Side-chain swaps in a minibinder against a bacterial nucleotidyl transferase domain

A tyrosine on one of the target's helices is the landmark of this site, with leucines beside it, a lysine close by and an acidic patch farther along. The target is a bacterial polymerase nucleotidyl transferase domain-containing protein, and the binder is a helical minibinder of 93 residues. All structures and binding effects here are predicted, not measured.

Target sequence: MADNKQQIFKLILDNKQAFRDLGANRVGLFGSFVRDEQVDNSDVDLLVEFLPGQKNYKNLLGVADLAEKLMGREVEVLTPQSVSPYIAPYIKKEIKYVQTA

Starting binder: MSRRLDLLFDIVNYFIDLAREQPSKRTINFGLFVIDIIKDTAKEENEETEEVKRKIASAWAQLHEIYVSLPPGAGFGNVDNDKVFRMVDEVNQ

The two are predicted to dock like this:
Amino acid sequence: MADNKQQIFKLILDNKQAFRDLGANRVGLFGSFVRDEQVDNSDVDLLVEFLPGQKNYKNLLGVADLAEKLMGREVEVLTPQSVSPYIAPYIKKEIKYVQTA
Amino acid sequence: MSRRLDLLFDIVNYFIDLAREQPSKRTINFGLFVIDIIKDTAKEENEETEEVKRKIASAWAQLHEIYVSLPPGAGFGNVDNDKVFRMVDEVNQ
């Protein structure tokens, strides 16, 4: 089970080919983990930017399932276009990306 | 409105219904993702009509209403992925 942002980044980097195979161009971490405010039952908040032609439900579900398997936590996955305008500025200030493609 | 858009609205309505019965961030975020796909599809098909725009706004508002009402630590939704995959396959036919 991932306990901090450094472990989350390592899990994504160590498995970047699997994320790339699901169409991920890069994966951003935001929320409590990126702010070092996570608790024992915190979920992981990811923002996924898909490669052209790879944005579809199968790939979104695949990224969520892969991330949950690797991190041992509930994972929430957003795309840039699904982020509400009310929280987008806060995400933009804190997000940290890992390149997967 | 095209057949693809009709089917995509059926999928987002499935997530809205599920989110009302079993609220979870995952169910809401998957619904929001389908809205993203609807926006792309409407643009590609030149179907950004007032009817489509109103339906998008309504679906978004319903998911947002549920999201702001989530209790802390809301549990998992029980998404029927086989059903969603069948609906998605129909969209792509």

The binder's helix 2 runs across the site, from the target's acidic Asp43, Asp45 and Glu76 to its Lys55. Helices 1, 2 and 4 gather around that tyrosine, Tyr57, while helix 3 reaches the target loop holding Ser84 and Tyr86. Each mutant is compared with the template, meaning the best design so far, which at first is the starting binder.

1. F85G removes the helix 4 ring that rests against the target's Tyr57, Lys58 and Leu61. The mutant ranks worse, and the template stays. The prediction cannot place this binder with confidence, so there are no new contacts to read. Glycine probably costs both nonpolar surface and helix stability.

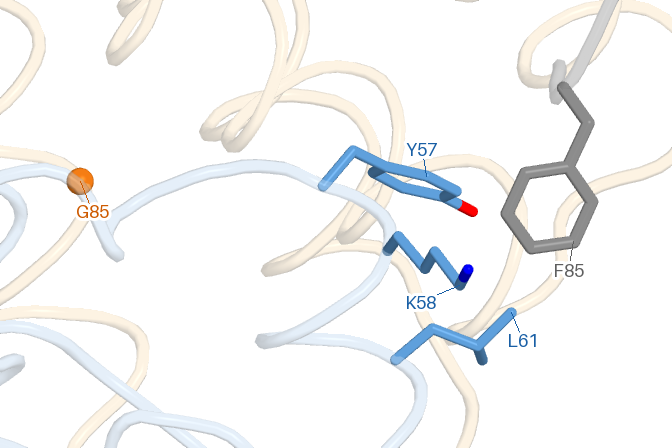
F85G laid onto the earlier design's pose, with the old side chain gray, the new residue orange and target Tyr57, Lys58 and Leu61 blue. The close-ups each come from a single predicted structure, whose polar contacts are dashed; the text counts only contacts that most of the models share.

2. H64E puts an acid on helix 3, where the histidine only grazes target Tyr86. The ranking hardly moves, so His64 stays. The glutamate brushes target Ser84 and Tyr86, and such marginal contact probably leaves its charge little to act on.

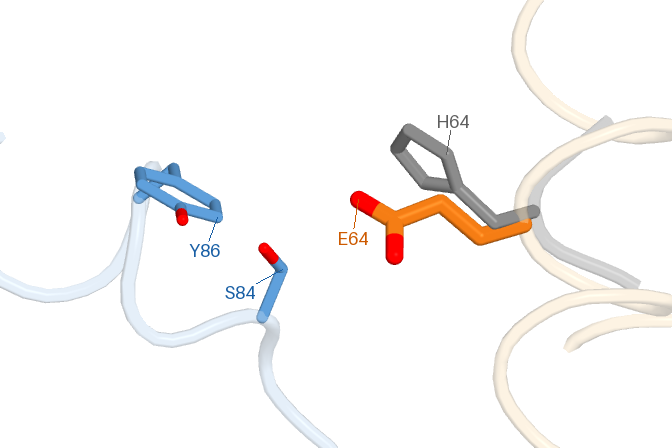
H64E beside target Ser84 and Tyr86.

3. F33I changes the middle of helix 2, where the phenylalanine lies among the target's Lys55, Asn56, Tyr57, Leu60 and Thr79. This mutant is predicted to bind far worse and is dropped. No reliable binding arrangement emerges. Isoleucine is still hydrophobic, which suggests that the spot also needs the reach or flat shape of a ring.

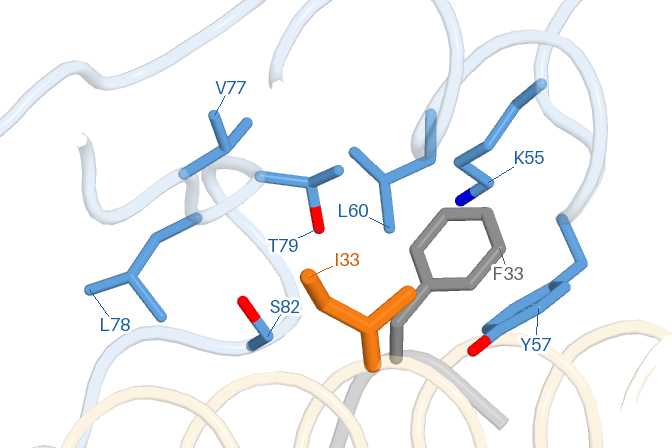
F33I among target residues including Lys55, Tyr57, Leu60 and Thr79.

4. V34F enlarges a helix 2 valine that has no consistent contact with the target. The modelled interface improves greatly, and the mutant becomes the template. The new ring reaches target Tyr57, while binder Asp36 and Lys39 gain hydrogen bonds to target Gln81. Phenylalanine likely fills space that valine cannot, and may seat the rest of the helix better too.

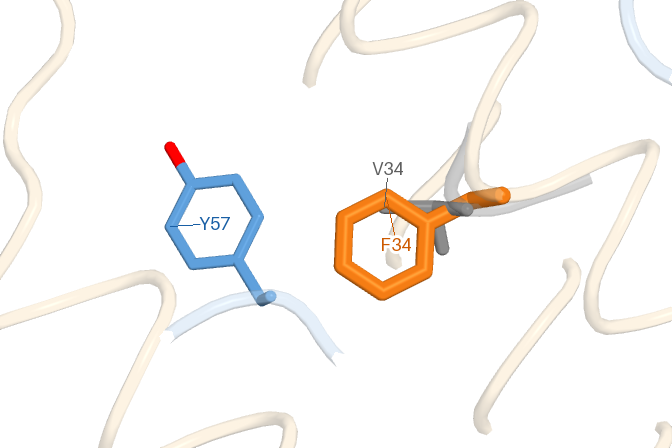
V34F next to target Tyr57.

5. F33Q puts a polar amide in place of the helix 2 ring that meets the target's Lys55, Asn56, Tyr57, Leu60 and Thr79. It comes out far behind in the prediction, and Phe33 stays. The binder's placement is uncertain. A flexible, polar side chain is presumably a poor filler for a space lined partly by leucine and tyrosine.

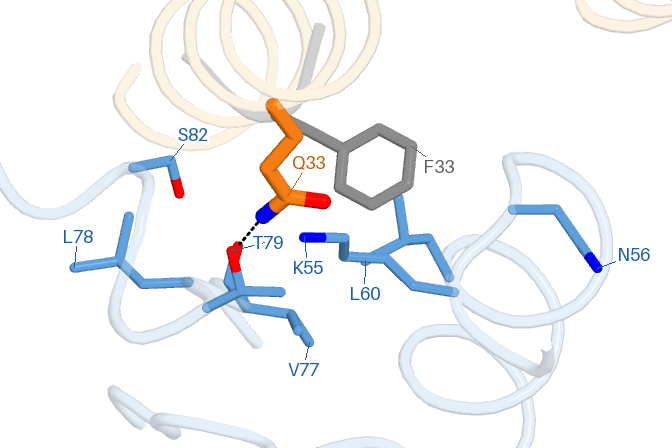
F33Q with target residues including Lys55, Asn56, Leu60 and Thr79.

6. A57D adds a charge to helix 3, at a binder alanine that makes no lasting target contact. The mutant scores level with the template and is not kept. The aspartate finds no partner either, and binder Trp60 loses its contact with target Val83 at no evident cost.

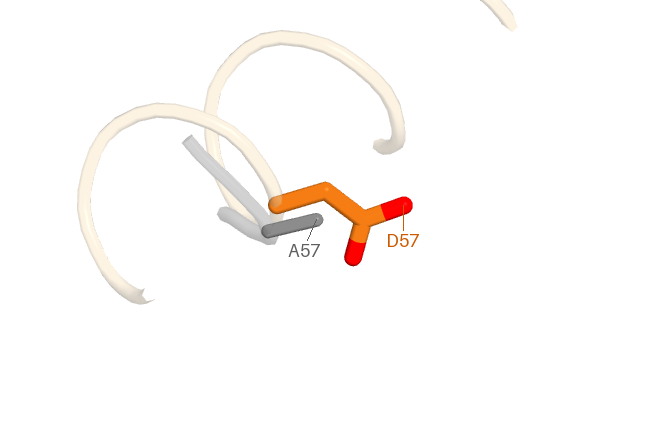
A57D, with no target residue near enough to draw.

7. K39T shortens the helix 2 lysine that leans on target Gln81 and hydrogen-bonds to its backbone. Predicted binding is about the same, and the template keeps Lys39. Threonine only skims Gln81, and binder Asp36 slips off target Ser82. The lysine's bond seems to be worth little, perhaps because water replaces it easily.

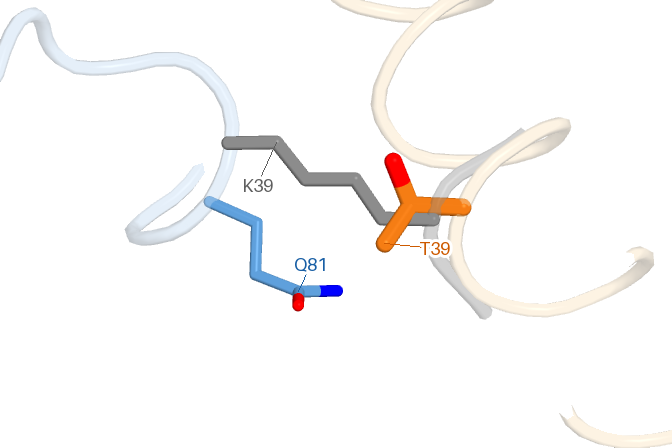
K39T beside target Gln81.

8. D36E lengthens a helix 2 aspartate that forms a salt bridge with target Lys55, hydrogen-bonds to Thr79 and Gln81, and touches Ser82. The mutant scores below the template and is set aside. Glutamate keeps the bonds to Lys55 and Thr79 but loses the Gln81 bond and the Ser82 contact. Binder Lys25 also loses its bridge to target Asp45, and binder Lys39 leaves Gln81. With charge unchanged, the extra length is the likely problem.

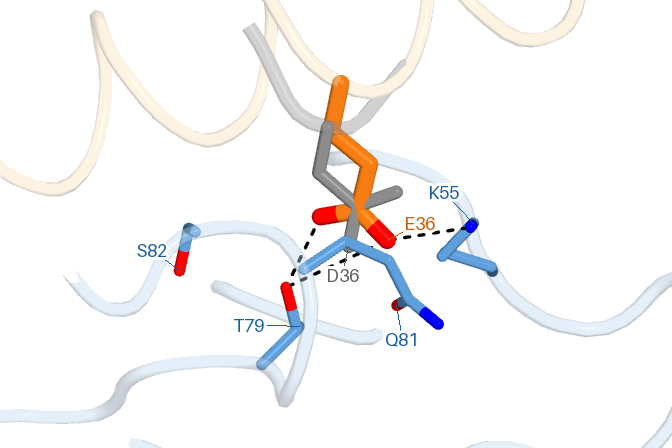
D36E with target Lys55, Thr79, Gln81 and Ser82.

9. I37Y brings a large ring to helix 2, where isoleucine sits against target Lys55. The modelled interface deteriorates sharply, so Ile37 stays. The tyrosine makes no stable target contact, and neighboring binder Asp36 loses its hydrogen bonds to target Thr79 and Gln81. The added bulk probably disturbs that polar cluster.

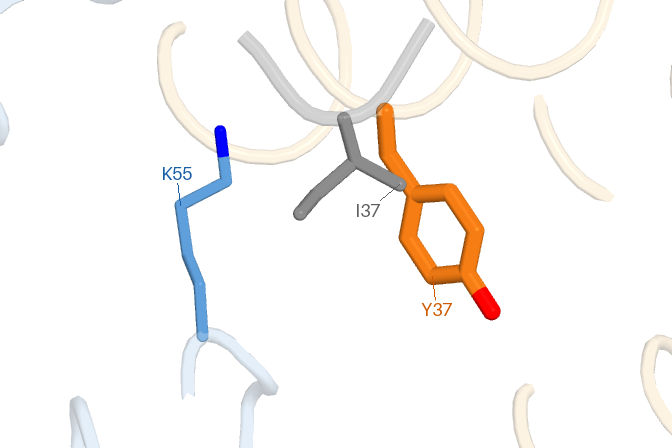
I37Y near target Lys55.

10. F15W expands the helix 1 ring that touches target Tyr57. The mutant ranks worse and is not carried forward. Tryptophan still meets Tyr57, while binder Trp60 loses target Val83. That same loss is harmless in A57D, so the contacts do not explain this result.

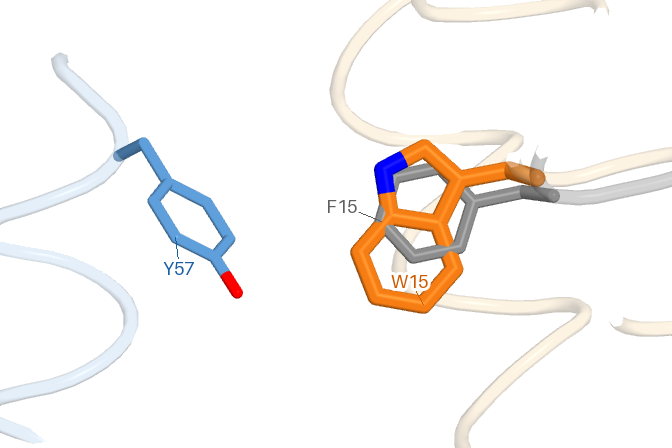
F15W beside target Tyr57.

11. N81E replaces a helix 4 asparagine that hydrogen-bonds to target Tyr57. This one is predicted to bind worse, and Asn81 remains. Glutamate keeps a bond to the tyrosine and adds contact with target Leu61, so no missing contact is to blame. One possibility is the cost of holding a charge against a nonpolar patch.

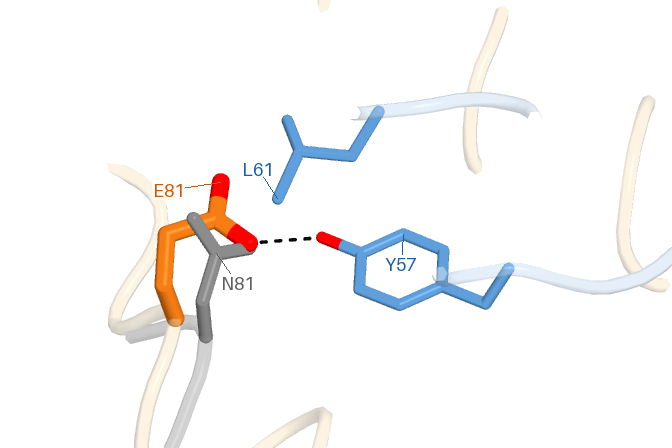
N81E with target Tyr57 and Leu61.

12. D36L trades the helix 2 acid that engages the target's Lys55, Thr79, Gln81 and Ser82 for a hydrophobic residue of similar shape. It scores far below the template and is dropped. Leucine still touches Lys55 and Gln81 but cannot form the salt bridge or hydrogen bonds, and binder Arg26 and Lys39 lose their bonds to the target backbone. Set beside the milder D36E result, this suggests that the carboxylate matters most and its exact reach comes second.

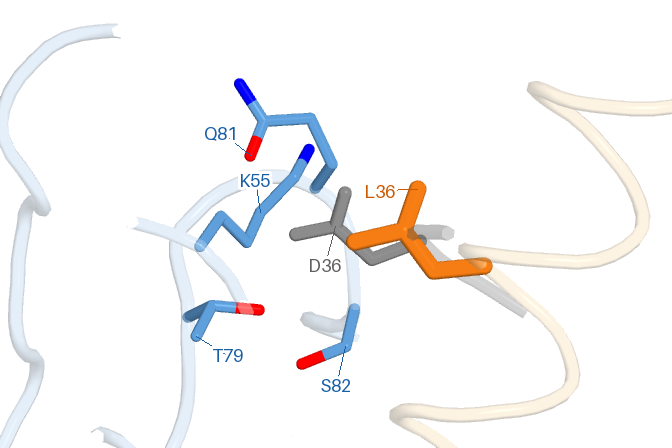
D36L with target Lys55, Thr79, Gln81 and Ser82.

13. F34D puts a small acid where the template's helix 2 ring lies on target Tyr57. The mutant ranks far worse, and Phe34 is retained. Aspartate touches Tyr57 and even hydrogen-bonds to it, while binder Phe85 loses target Lys58. The new bond apparently cannot repay the lost ring and the cost of stripping water from a charge.

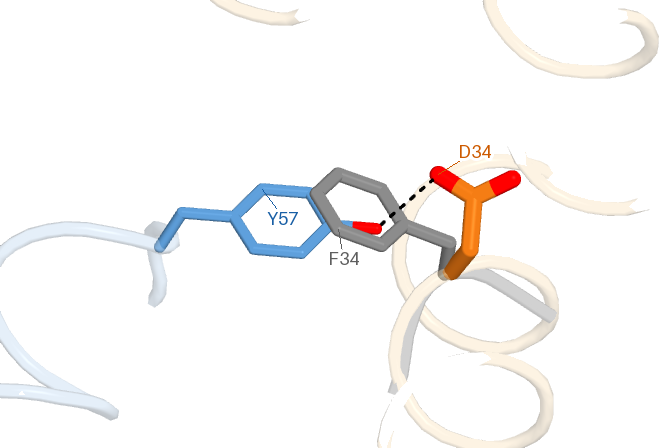
F34D next to target Tyr57.

14. K25Y replaces the lysine early in helix 2 that forms salt bridges with target Asp43 and Asp45 and rests on Glu76. The mutant comes out far behind in the prediction, so Lys25 stays. Tyrosine just grazes Glu76, and farther along the helix, binder Asp36 and Lys39 lose their hydrogen bonds to target Gln81. The charge pairing probably helps position the whole helix.

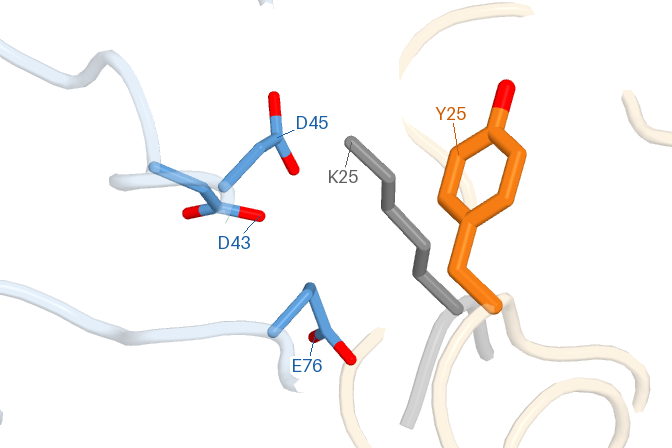
K25Y facing target Asp43, Asp45 and Glu76.

15. F33S leaves a small hydroxyl side chain on helix 2, where phenylalanine contacts the target's Lys55, Asn56, Tyr57, Leu60 and Thr79. Predicted binding is far worse, and the template is unchanged. Again there is no trustworthy placement of the binder. Isoleucine, glutamine and serine differ widely in polarity, so the missing ring is the likeliest common cause.

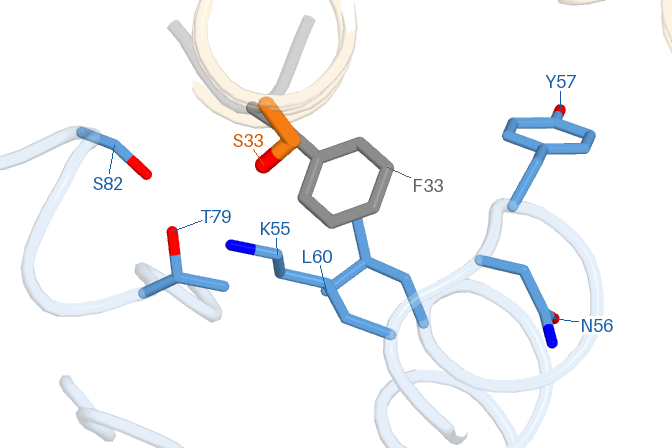
F33S among target residues including Lys55, Asn56, Tyr57 and Leu60.

16. F30I exchanges a helix 2 ring that touches the target's Tyr57, Leu60 and Leu61 for a smaller, branched side chain. The mutant ranks better and becomes the template. Isoleucine keeps only the Tyr57 contact, so the contacts alone do not explain the gain. It may ease crowding near binder Phe34, one turn away, though the swap is not tested without that ring.

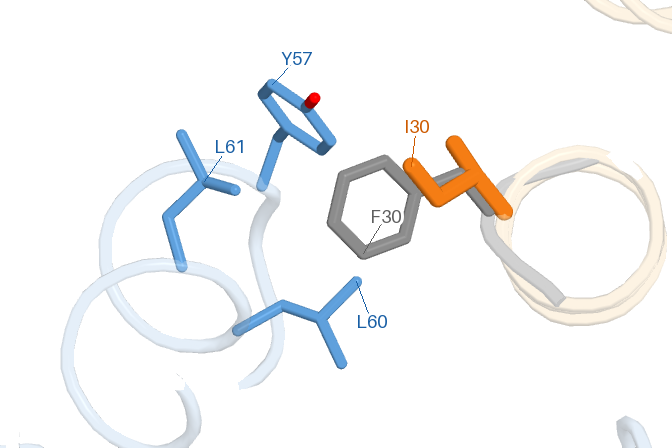
F30I with target Tyr57, Leu60 and Leu61.

17. D6N neutralizes a helix 1 aspartate that has no regular partner on the target. The prediction is essentially unchanged, and Asp6 stays. Asparagine also remains out of contact, as expected for a position away from the interface.

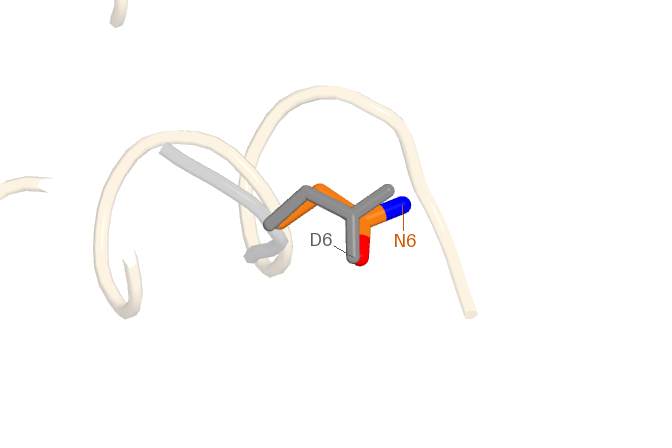
D6N, with no target residue within drawing range.

18. W60F trims the helix 3 tryptophan that lies against target Ser84 and Pro85. The mutant comes out ahead in the prediction and takes over as the template. Phenylalanine contacts the target's Ser82, Val83, Ser84 and Pro85, and binder Ala61 now reaches target Tyr86. The smaller ring seems to let helix 3 settle closer to this loop.

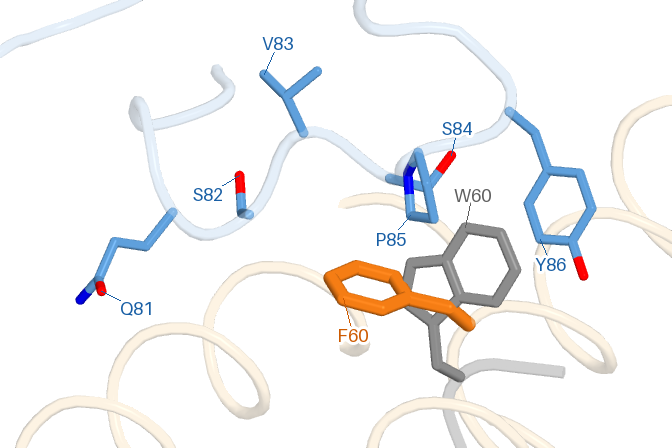
W60F along the target stretch from Gln81 to Tyr86.

19. R26N removes a helix 2 arginine that forms salt bridges with the target's Glu68, Glu74 and Glu76 and hydrogen-bonds to the Val75 backbone. The mutant ranks about even with the template, which keeps Arg26. Asparagine is left with a hydrogen bond from its own backbone to target Glu76, and binder Phe76 loses target Asp43. The contacts do not account for so little change, although exposed salt bridges often contribute less than they appear to.

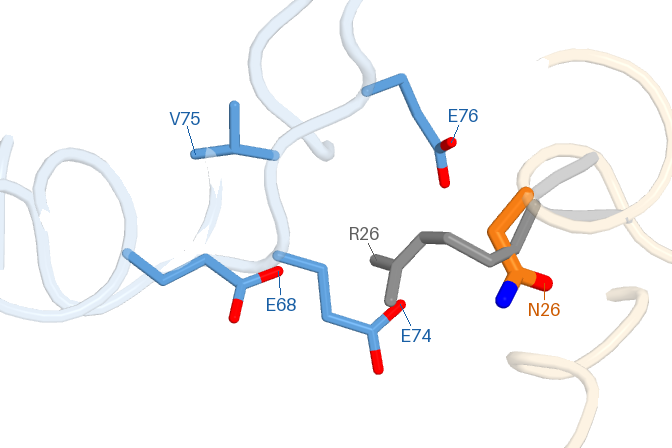
R26N with target Glu68, Glu74, Val75 and Glu76.

The best design overall is V34F+F30I+W60F. It ranks far better than the start, and its interface is predicted with confidence.

Final binder: MSRRLDLLFDIVNYFIDLAREQPSKRTINIGLFFIDIIKDTAKEENEETEEVKRKIASAFAQLHEIYVSLPPGAGFGNVDNDKVFRMVDEVNQ

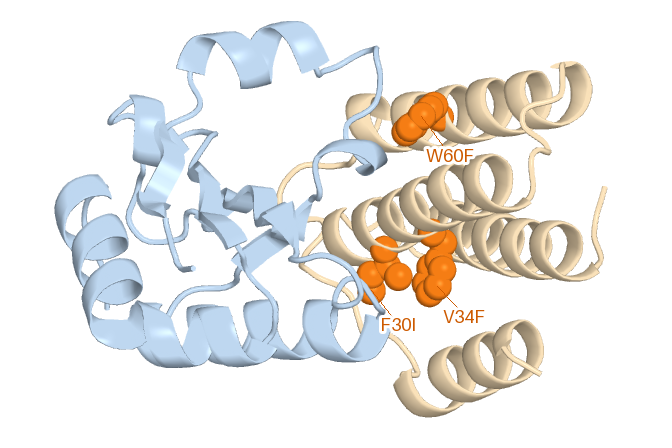
The whole final complex, with the target pale blue, the binder pale orange and the side chains changed by V34F+F30I+W60F as orange spheres.

Against this target, the predictions favor a fitted, mostly nonpolar collar around its Tyr57. On the binder, that means phenylalanine at 33 and 34 above all, supported by Phe85, Phe15, a compact isoleucine at 30 and a neutral asparagine at 81. They also favor charged anchors along helix 2: Lys25 facing the target's Asp43 and Asp45, and a short acid, Asp36, facing its Lys55, Thr79 and Gln81. On helix 3, phenylalanine at 60 suits the target loop better than tryptophan.

The predictions disfavor removing the rings at binder positions 33, 34 or 85, neutralizing either anchor, lengthening Asp36, or placing an acid at 34 or 81. Extra bulk at 15 and 37 also fares badly, so size needs matching to each spot. Binder positions 6, 26, 39, 57 and 64 each tolerate the one swap tried, which makes them the likeliest places to adjust other properties at little cost to predicted binding.